The target was the ribosome maturation factor RimM from a Bryobacteraceae bacterium.

Target sequence: MQRGSPQATGDEWVRVARLIRPWGRRGELVGLLLTSHPERFQTLREVVLVGGQAFPEGYRPAELERVWLNRDRYIFKFRGVDTIAAAEELRHAYVCVSEQERFPLPEGEYYITDLIGCQVIMRSTGEPLGRVVDFYEQADSGLLVVEEKGGQELLVPFREAICVEIDLANSRIVVDLPEGLRELNRE

Starting minibinder sequence: QKFEYTKEQKKLAKKIVRVARKYFRELQRNGSAEGSETEKELRRLLKEAKNEDFVDEIASYFGLEKLQ

This is the structural model for those sequences.
């Protein structure tokens, strides 16, 4: 999961959701959660929206009124966002909280922002493969985007069988990759 | 991965991975890839080579078994 501002103001924001599209007629939006703990949205109110369609390189403070599950989709409602047109302005925005406001995770769970920047090392050889620059979310887990020397990107599944050691204190992830798939996975 | 893949199997494998990367990029950007042309192409590629070891390994690696 991706959390936190991609940028420069000292990395003080953690991304906890992404707004995908308007839903309904009263300013609601479908959102993708970037946390494994949706219950935390029950108490979260003050957020920052980063990179919305009407402000692709900016941000806006916002107040989260309600998040709820409708069938298989999480729906977000913000104070003052009351029309389809207003919701459209927020399309693509990340819902962010400050680093100080994020909650601790149970052991074995990670914020995506803590994974970004980690050096990825091959267990079998000790070879540094590159650094995590992004995370592609899937239903149950996701893929680390690892930028290799030379700028090529390697996709590494974020699973216990592959990411065999995660050492955030040293910004290091040790991986056990199938050799043939590494070669095919480069572009 | 095994070294027993033929040149033709490697070519198909690279195509599958390329389309899978595009699929994940689209999924990340849009929050959904349901019904997209990329999803349809990925399903077709995975289905056409169903039960080949290398295709199953690629699907397992990327978590794409549901598209097979």
């Amino acid at each position: 999961m991706q959390r936190g501002s991609p940028q420069a103001t000292g990395d003080e924001w953690v991304r906890v959701a992404r707004l995908i599209r308007p839903w309904g007629r009263r300013g609601e939006l479908v959102g993708l959660l970037l946390t494994s703990h949706p219950e935390r949205f029950q108490t979260l109110r003050e957020v920052v929206l980063v990179g919305g369609q009407a402000f692709p390189e900016g941000y806006r403070p916002a107040e989260l009124e309600r998040v709820w599950l409708n069938r298989d989709r999480y729906i977000f409602k913000f104070r003052g966002v009351d029309t389809i047109a207003a919701a459209e302005e927020l399309r693509h925005a990340y819902v962010c909280v400050s680093e100080q406001e994020r909650f601790p995770l149970p052991e074995g769970e990670y914020y995506i922002t803590d994974l970004i920047g980690c050096q990825v090392i091959m267990r079998s050889t000790g070879e540094p493969l590159g650094r995590v620059v992004d995370f592609y979310e899937q239903a149950d887990s996701g893929l680390l985007v690892v930028e290799e020397k030379g700028g090529q990107e390697l996709l590494v599944p974020f699973r216990e069988a592959i990411c065999v050691e995660i050492d955030l204190a040293n910004s290091r992830i040790v991986v056990d990759l199938p050799e043939g798939l590494r070669e095919l996975n480069r572009e | 991965q095994k070294f027993e893949y033929t040149k033709e199997q490697k070519k198909l494998a690279k195509k599958i991975v390329r389309v899978a990367r595009k699929y994940f990029r689209e999924l990340q950007r849009n929050g959904s890839a349901e019904g997209s042309e990329t999803e349809k192409e990925l399903r077709r590629l995975l289905k056409e080579a169903k039960n080949e070891d290398f295709v199953d390994e690629i699907a397992s690696y990327f978590g794409l078994e549901k598209l097979q």

All structures and effects described here came from computation, and none was measured experimentally.

The first mutant combined A13I, A20G and Q28E in the binder's helix 1 and was predicted to be severely damaging. In the starting baseline, Ala13 lay against target Leu184, while Gln28 touched target Tyr136 and hydrogen-bonded to the Glu137 backbone. The mutant could not be placed reliably. Glycine may have weakened the helix, or glutamate been repelled by target Asp134.

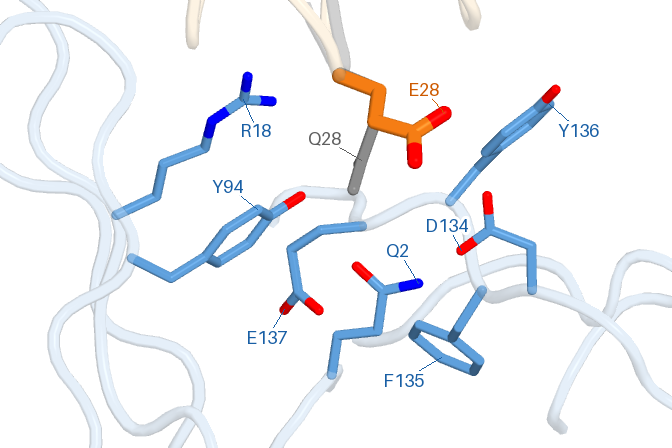
Q28E, overlaid on the earlier pose, near target Asp134, Tyr136 and Glu137, with the old side chain gray, the new one orange and target residues blue. In every panel, a dashed line is a polar contact in that particular model; the text counts only contacts that most of the models share.

With R25K in helix 1 and I58Q in helix 3, computed binding went up. Lys25 settled against target Tyr136, which arginine had only grazed. Gln58 replaced a marginal contact with target Leu181 by a hydrogen bond to target Asn185, while the binder's Tyr61 lost its own bond to that residue. Either mutation could have contributed, and both entered the baseline.

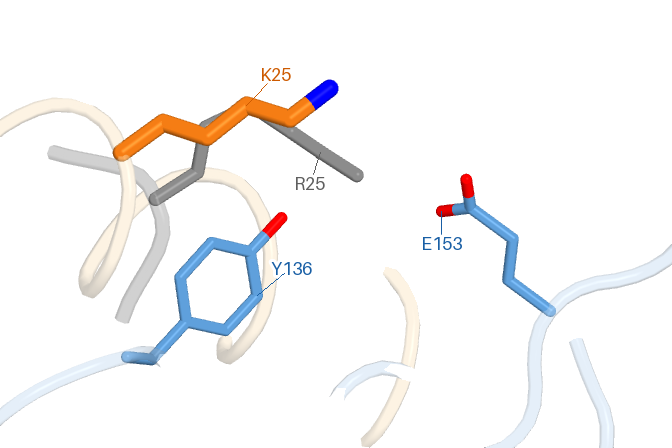
R25K with target Tyr136 and Glu153.

K2N, E4L and Y61F together were predicted to be very harmful. Loop positions 2 and 4 had no lasting target contact before or after. Phe61 stayed against target Leu155 and Pro157 but, lacking a hydroxyl, lost the hydrogen bond to the Leu155 backbone. The binder's Gln58 also lost its bond to target Asn185. The responsible mutation could not be identified.

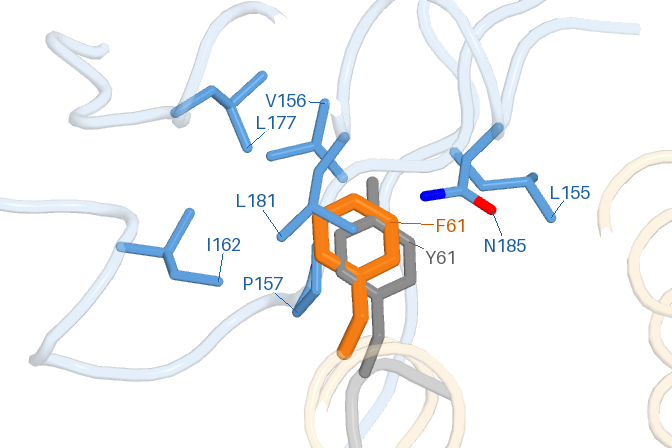
Y61F with target Leu155, Pro157, Leu177 and Leu181.

Computed binding fell steeply with N30Y, S32E and S60F, and no dependable pose emerged. Asn30 had only brushed target Ile20 and Arg21, and Ser32 had no stable contact. Ser60 had hydrogen-bonded through its backbone to target Arg159, an arrangement that a bulky ring might have disturbed.

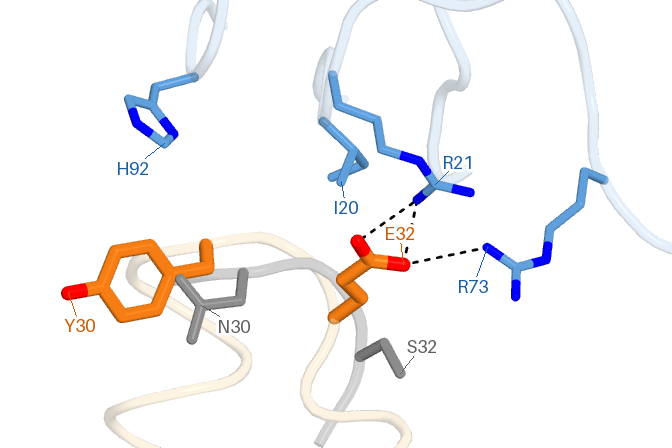
S32E and N30Y with target Ile20, Arg21, Arg73 and His92.

The combination of E4L, D56Q and Q58L was predicted to be advantageous. Positions 4 and 56 remained without persistent contacts, and Leu58 gave up the hydrogen bond to target Asn185 while only skimming Leu181 and Leu184. Elsewhere, the binder's Lys2 reached target Glu179 and Lys14 met target Leu184. Removing two negative charges may have suited this acidic part of the target. The mutant became the baseline.

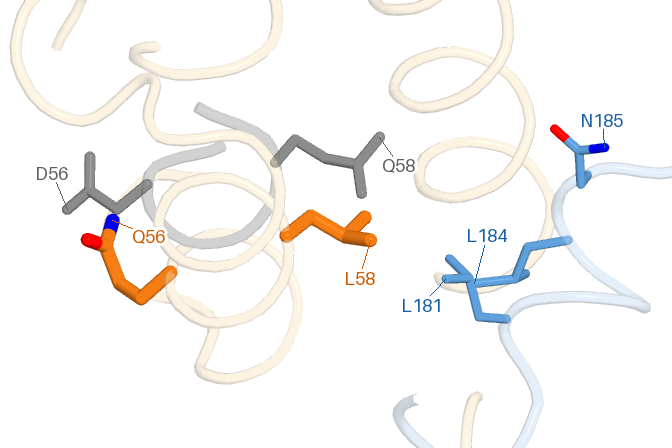
Q58L and D56Q with target Leu181, Leu184 and Asn185.

A mutant carrying K2R, K10E and Y61W was predicted to be highly damaging. Lys2 and Lys10 had formed salt bridges with target Glu179 and Glu183, respectively. Both bridges disappeared, and the new Glu10 plausibly repelled its former partner. Trp61 still touched target Pro157, Ile162 and Pro178, but lost Leu181 and the hydrogen bonds to Leu155 and Arg159.

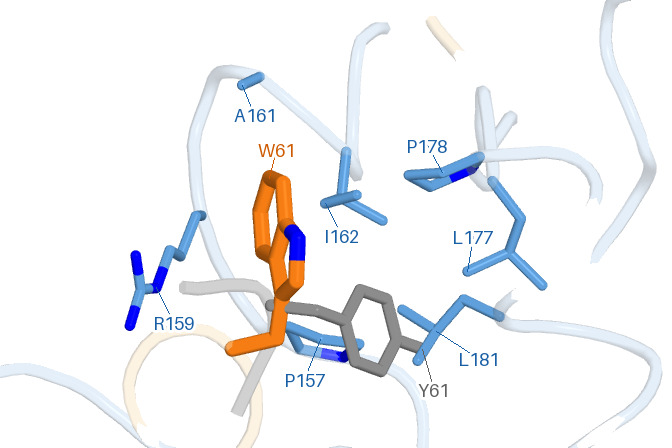
Y61W with target Pro157, Arg159, Ile162, Pro178 and Leu181.

For V17L with L58Y, computed binding dropped sharply. Leu17 kept valine's contact with target Asn185 but not with Leu184, while Tyr58 pressed more closely against target Leu181 and Leu184. The binder's Ala13 lost target Leu184, and Tyr61 lost its bond to the target Leu155 backbone, suggesting that the added bulk displaced neighbouring contacts.

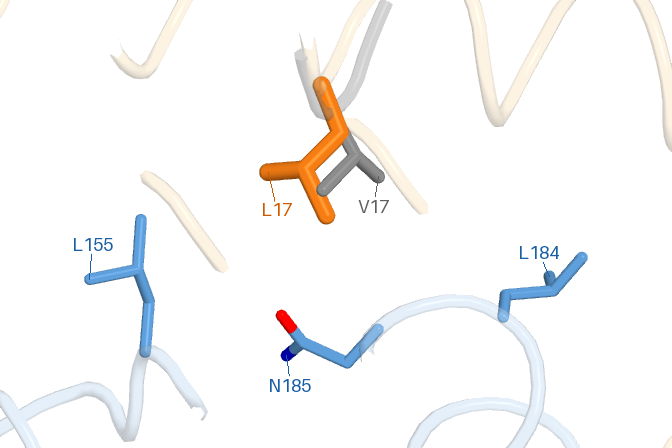
V17L with target Leu155, Leu184 and Asn185, the old binder overlaid on the new pose.

Introducing K2Y, V17F and Y61L was predicted to be strongly harmful. Tyr2 could not maintain the salt bridge to target Glu179, although Phe17 added contact with target Leu181. Leu61 retained only target Ile162, losing Pro157, Pro178, Leu181 and the tyrosine's hydrogen bonds. Leucine probably filled this hydrophobic pocket less well than a ring.

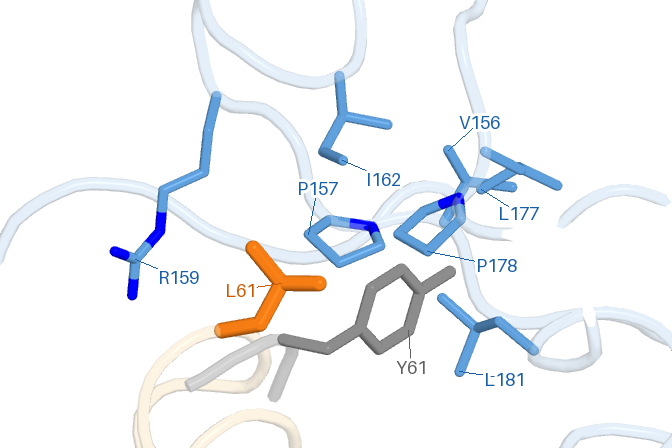
Y61L with target Pro157, Ile162, Pro178 and Leu181.

The aromatic mutations A20W, K25F and Q28W lowered computed binding greatly. Trp20 reached target Leu143 and Leu155, Phe25 added Leu155 to its Tyr136 contact, and Trp28 extended to target Arg18. However, the binder's Lys2, Val17 and Phe24 lost their respective contacts with target Glu179, Asn185 and Leu155. The large rings may have shifted helix 1 out of its earlier fit.

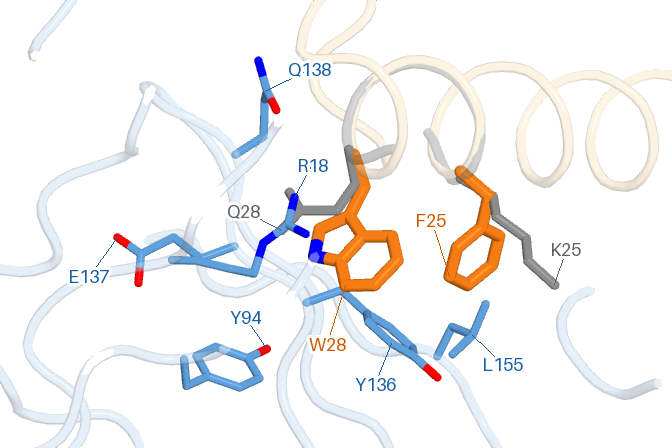
Q28W and K25F with target Arg18, Tyr136, Glu137 and Leu155, the old binder overlaid on the new pose.

K14M, Q28M and Y61L were jointly predicted to be very damaging. Met14 preserved contact with target Leu184, and Met28 kept target Tyr136 but lost the hydrogen bond to the Glu137 backbone. Leu61 touched only target Pro157, again consistent with an underfilled pocket, though the other mutations may have shared in the loss.

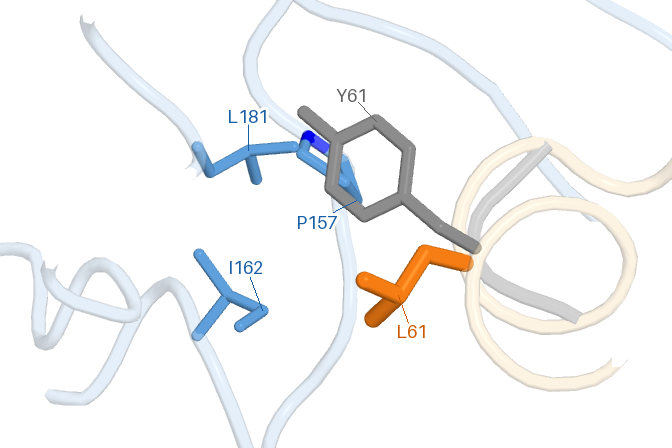
Y61L with target Pro157, Ile162 and Leu181, the old binder overlaid on the new pose.

The pair R21K and F24M was predicted to be tolerated, with little net change. Lys21 kept contact with target Leu155 and a hydrogen bond to Asn185, lost arginine's salt bridge to Glu187, and bonded to the Glu153 backbone. Met24 covered target Tyr136, Leu143 and Leu155, losing only Gln138. Similar chemistry apparently sufficed at both positions, but the baseline was retained.

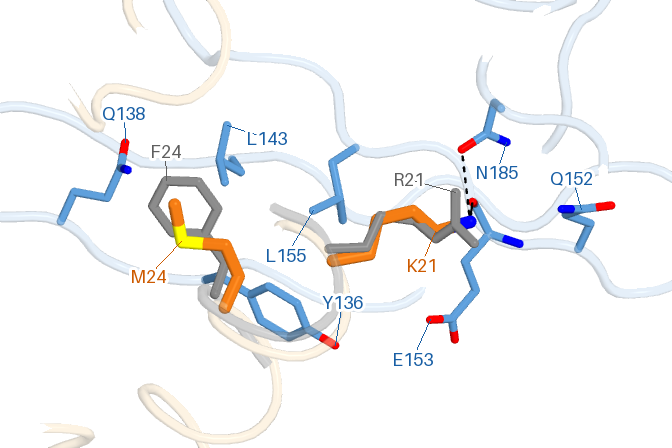
R21K and F24M with target Tyr136, Leu143, Glu153, Leu155 and Asn185.

When K14H, K25Y and F62E were combined, computed binding went far down and the binder's placement became uncertain. The original residues had rested on target Leu184, Tyr136 and Leu155, respectively. Putting a charged glutamate against the nonpolar Leu155 was a plausible cause, although it was not tested alone.

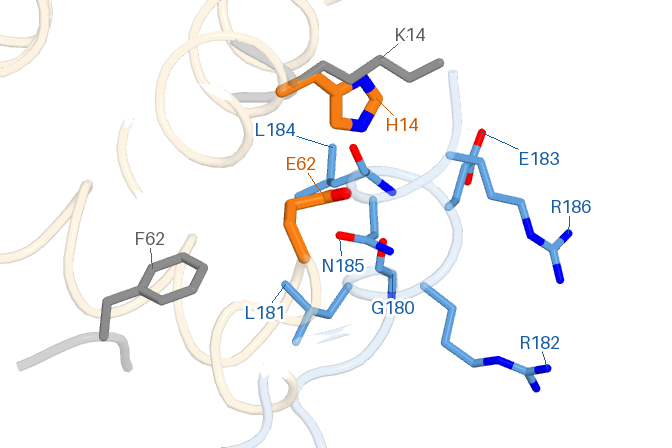
K14H and F62E, overlaid on the earlier pose, with target Leu181, Glu183, Leu184 and Asn185.

K25R, Q28K and Y61F together were predicted to be helpful. Arg25, restoring the starting residue, only grazed target Tyr136. Lys28 stayed on Tyr136 and exchanged the bond to the target Glu137 backbone for a salt bridge with Asp134 and a hydrogen bond to the Phe135 backbone. Phe61 lost the bond to target Leu155 but kept Pro157, Ile162, Pro178 and Leu181. Because Y61F had also appeared in an unfavorable mutant, the new charge pair seemed the likelier source of the gain. All three mutations joined the baseline.

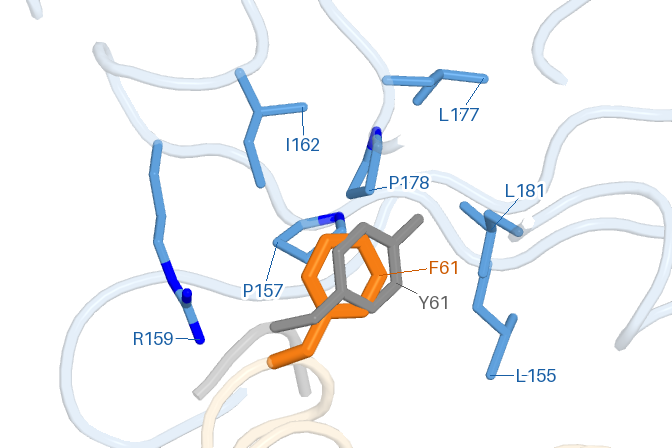
Y61F with target Leu155, Pro157, Ile162, Pro178 and Leu181.

The double mutant K2N and A13G was predicted to be severely harmful. Asn2 lost an already faint contact with target Glu179, and Gly13 scarcely reached target Leu184, where alanine's methyl group had rested. The binder's Phe3 also lost its backbone bond to target Glu179 and its contacts with Gly180 and Leu184, suggesting that the N-terminal loop had loosened.

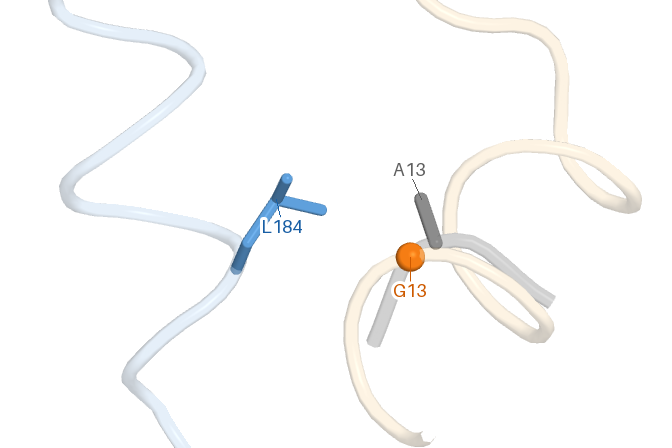
A13G with target Leu184.

Computed binding declined steeply with L4K and F62M. Leu4 had lain against target Glu179, but Lys4 found no lasting partner despite its complementary charge. Met62 kept the backbone hydrogen bond to target Gln138 but lost Leu155, as did the binder's Phe24. Reduced nonpolar contact at either site could explain the decline.

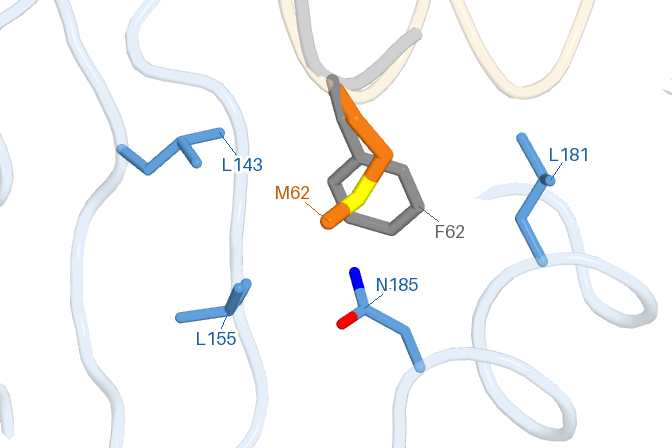
F62M with target Leu143, Leu155, Leu181 and Asn185.

K14D with R25L was predicted to be strongly damaging. Lys14 had stretched along target Glu183 and Leu184, whereas the short Asp14 hardly reached Leu184, and the salt bridge from binder Lys10 to target Glu183 disappeared. Leu25 was as peripheral as arginine, so the negative charge near Glu183 was the more probable cause.

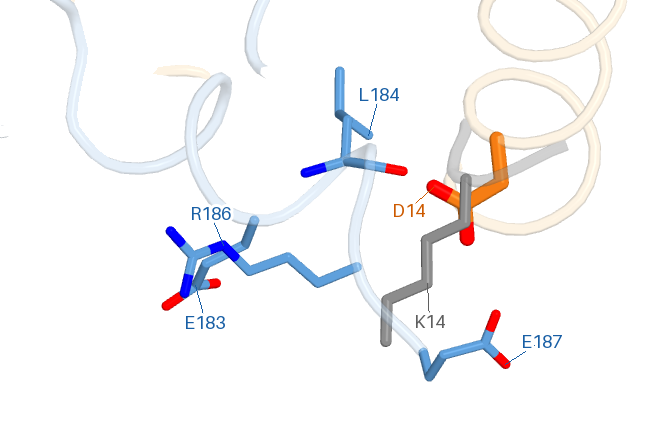
K14D with target Glu183, Leu184, Arg186 and Glu187.

The best design overall was the baseline established by K25R, Q28K and Y61F. It differed from the start by E4L, Q28K, D56Q, I58L and Y61F, had a confidently modelled interface, and was predicted to bind far better.

Final sequence: QKFLYTKEQKKLAKKIVRVARKYFRELKRNGSAEGSETEKELRRLLKEAKNEDFVQELASFFGLEKLQ

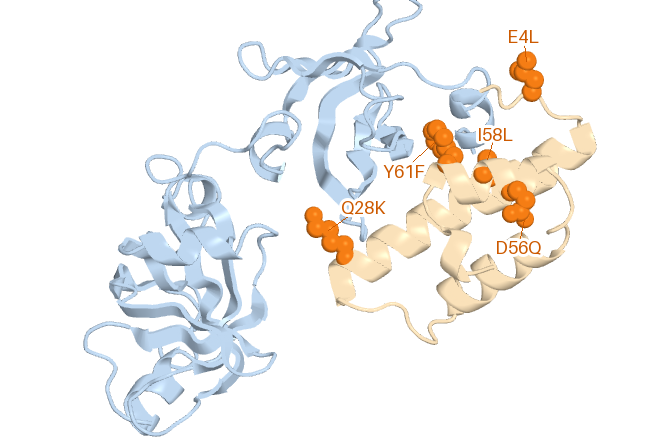
The final complex, with the target pale blue, the binder pale orange and side chains differing from the start as orange spheres.

Overall, the predictions favored hydrophobic anchors flanked by positive charges, although mutations were always tested in groups. Binder position 61 suited phenylalanine or tyrosine in the pocket formed by target Pro157, Ile162, Pro178 and Leu181. Phe62 and a nonpolar residue at 24, phenylalanine or methionine, covered target Leu155, with position 24 also meeting Tyr136 and Leu143. Binder Phe3, Tyr5, Ala13 and Lys14 surrounded target Leu184, and Leu4 lay against target Glu179.

Among polar contacts, the models favored lysines at binder positions 10 and 14 beside target Glu183, lysine at 28 facing target Asp134, and arginine or lysine at 21 bonding to target Asn185. The backbone of binder residues 60 to 62 engaged target Arg159 and Gln138. The predictions argued against mutants with acidic residues at 10, 14, 28 or 62, glycine in helix 1, leucine or tryptophan at 61, or added bulk at 13, 17 and 20, even when larger side chains made new contacts.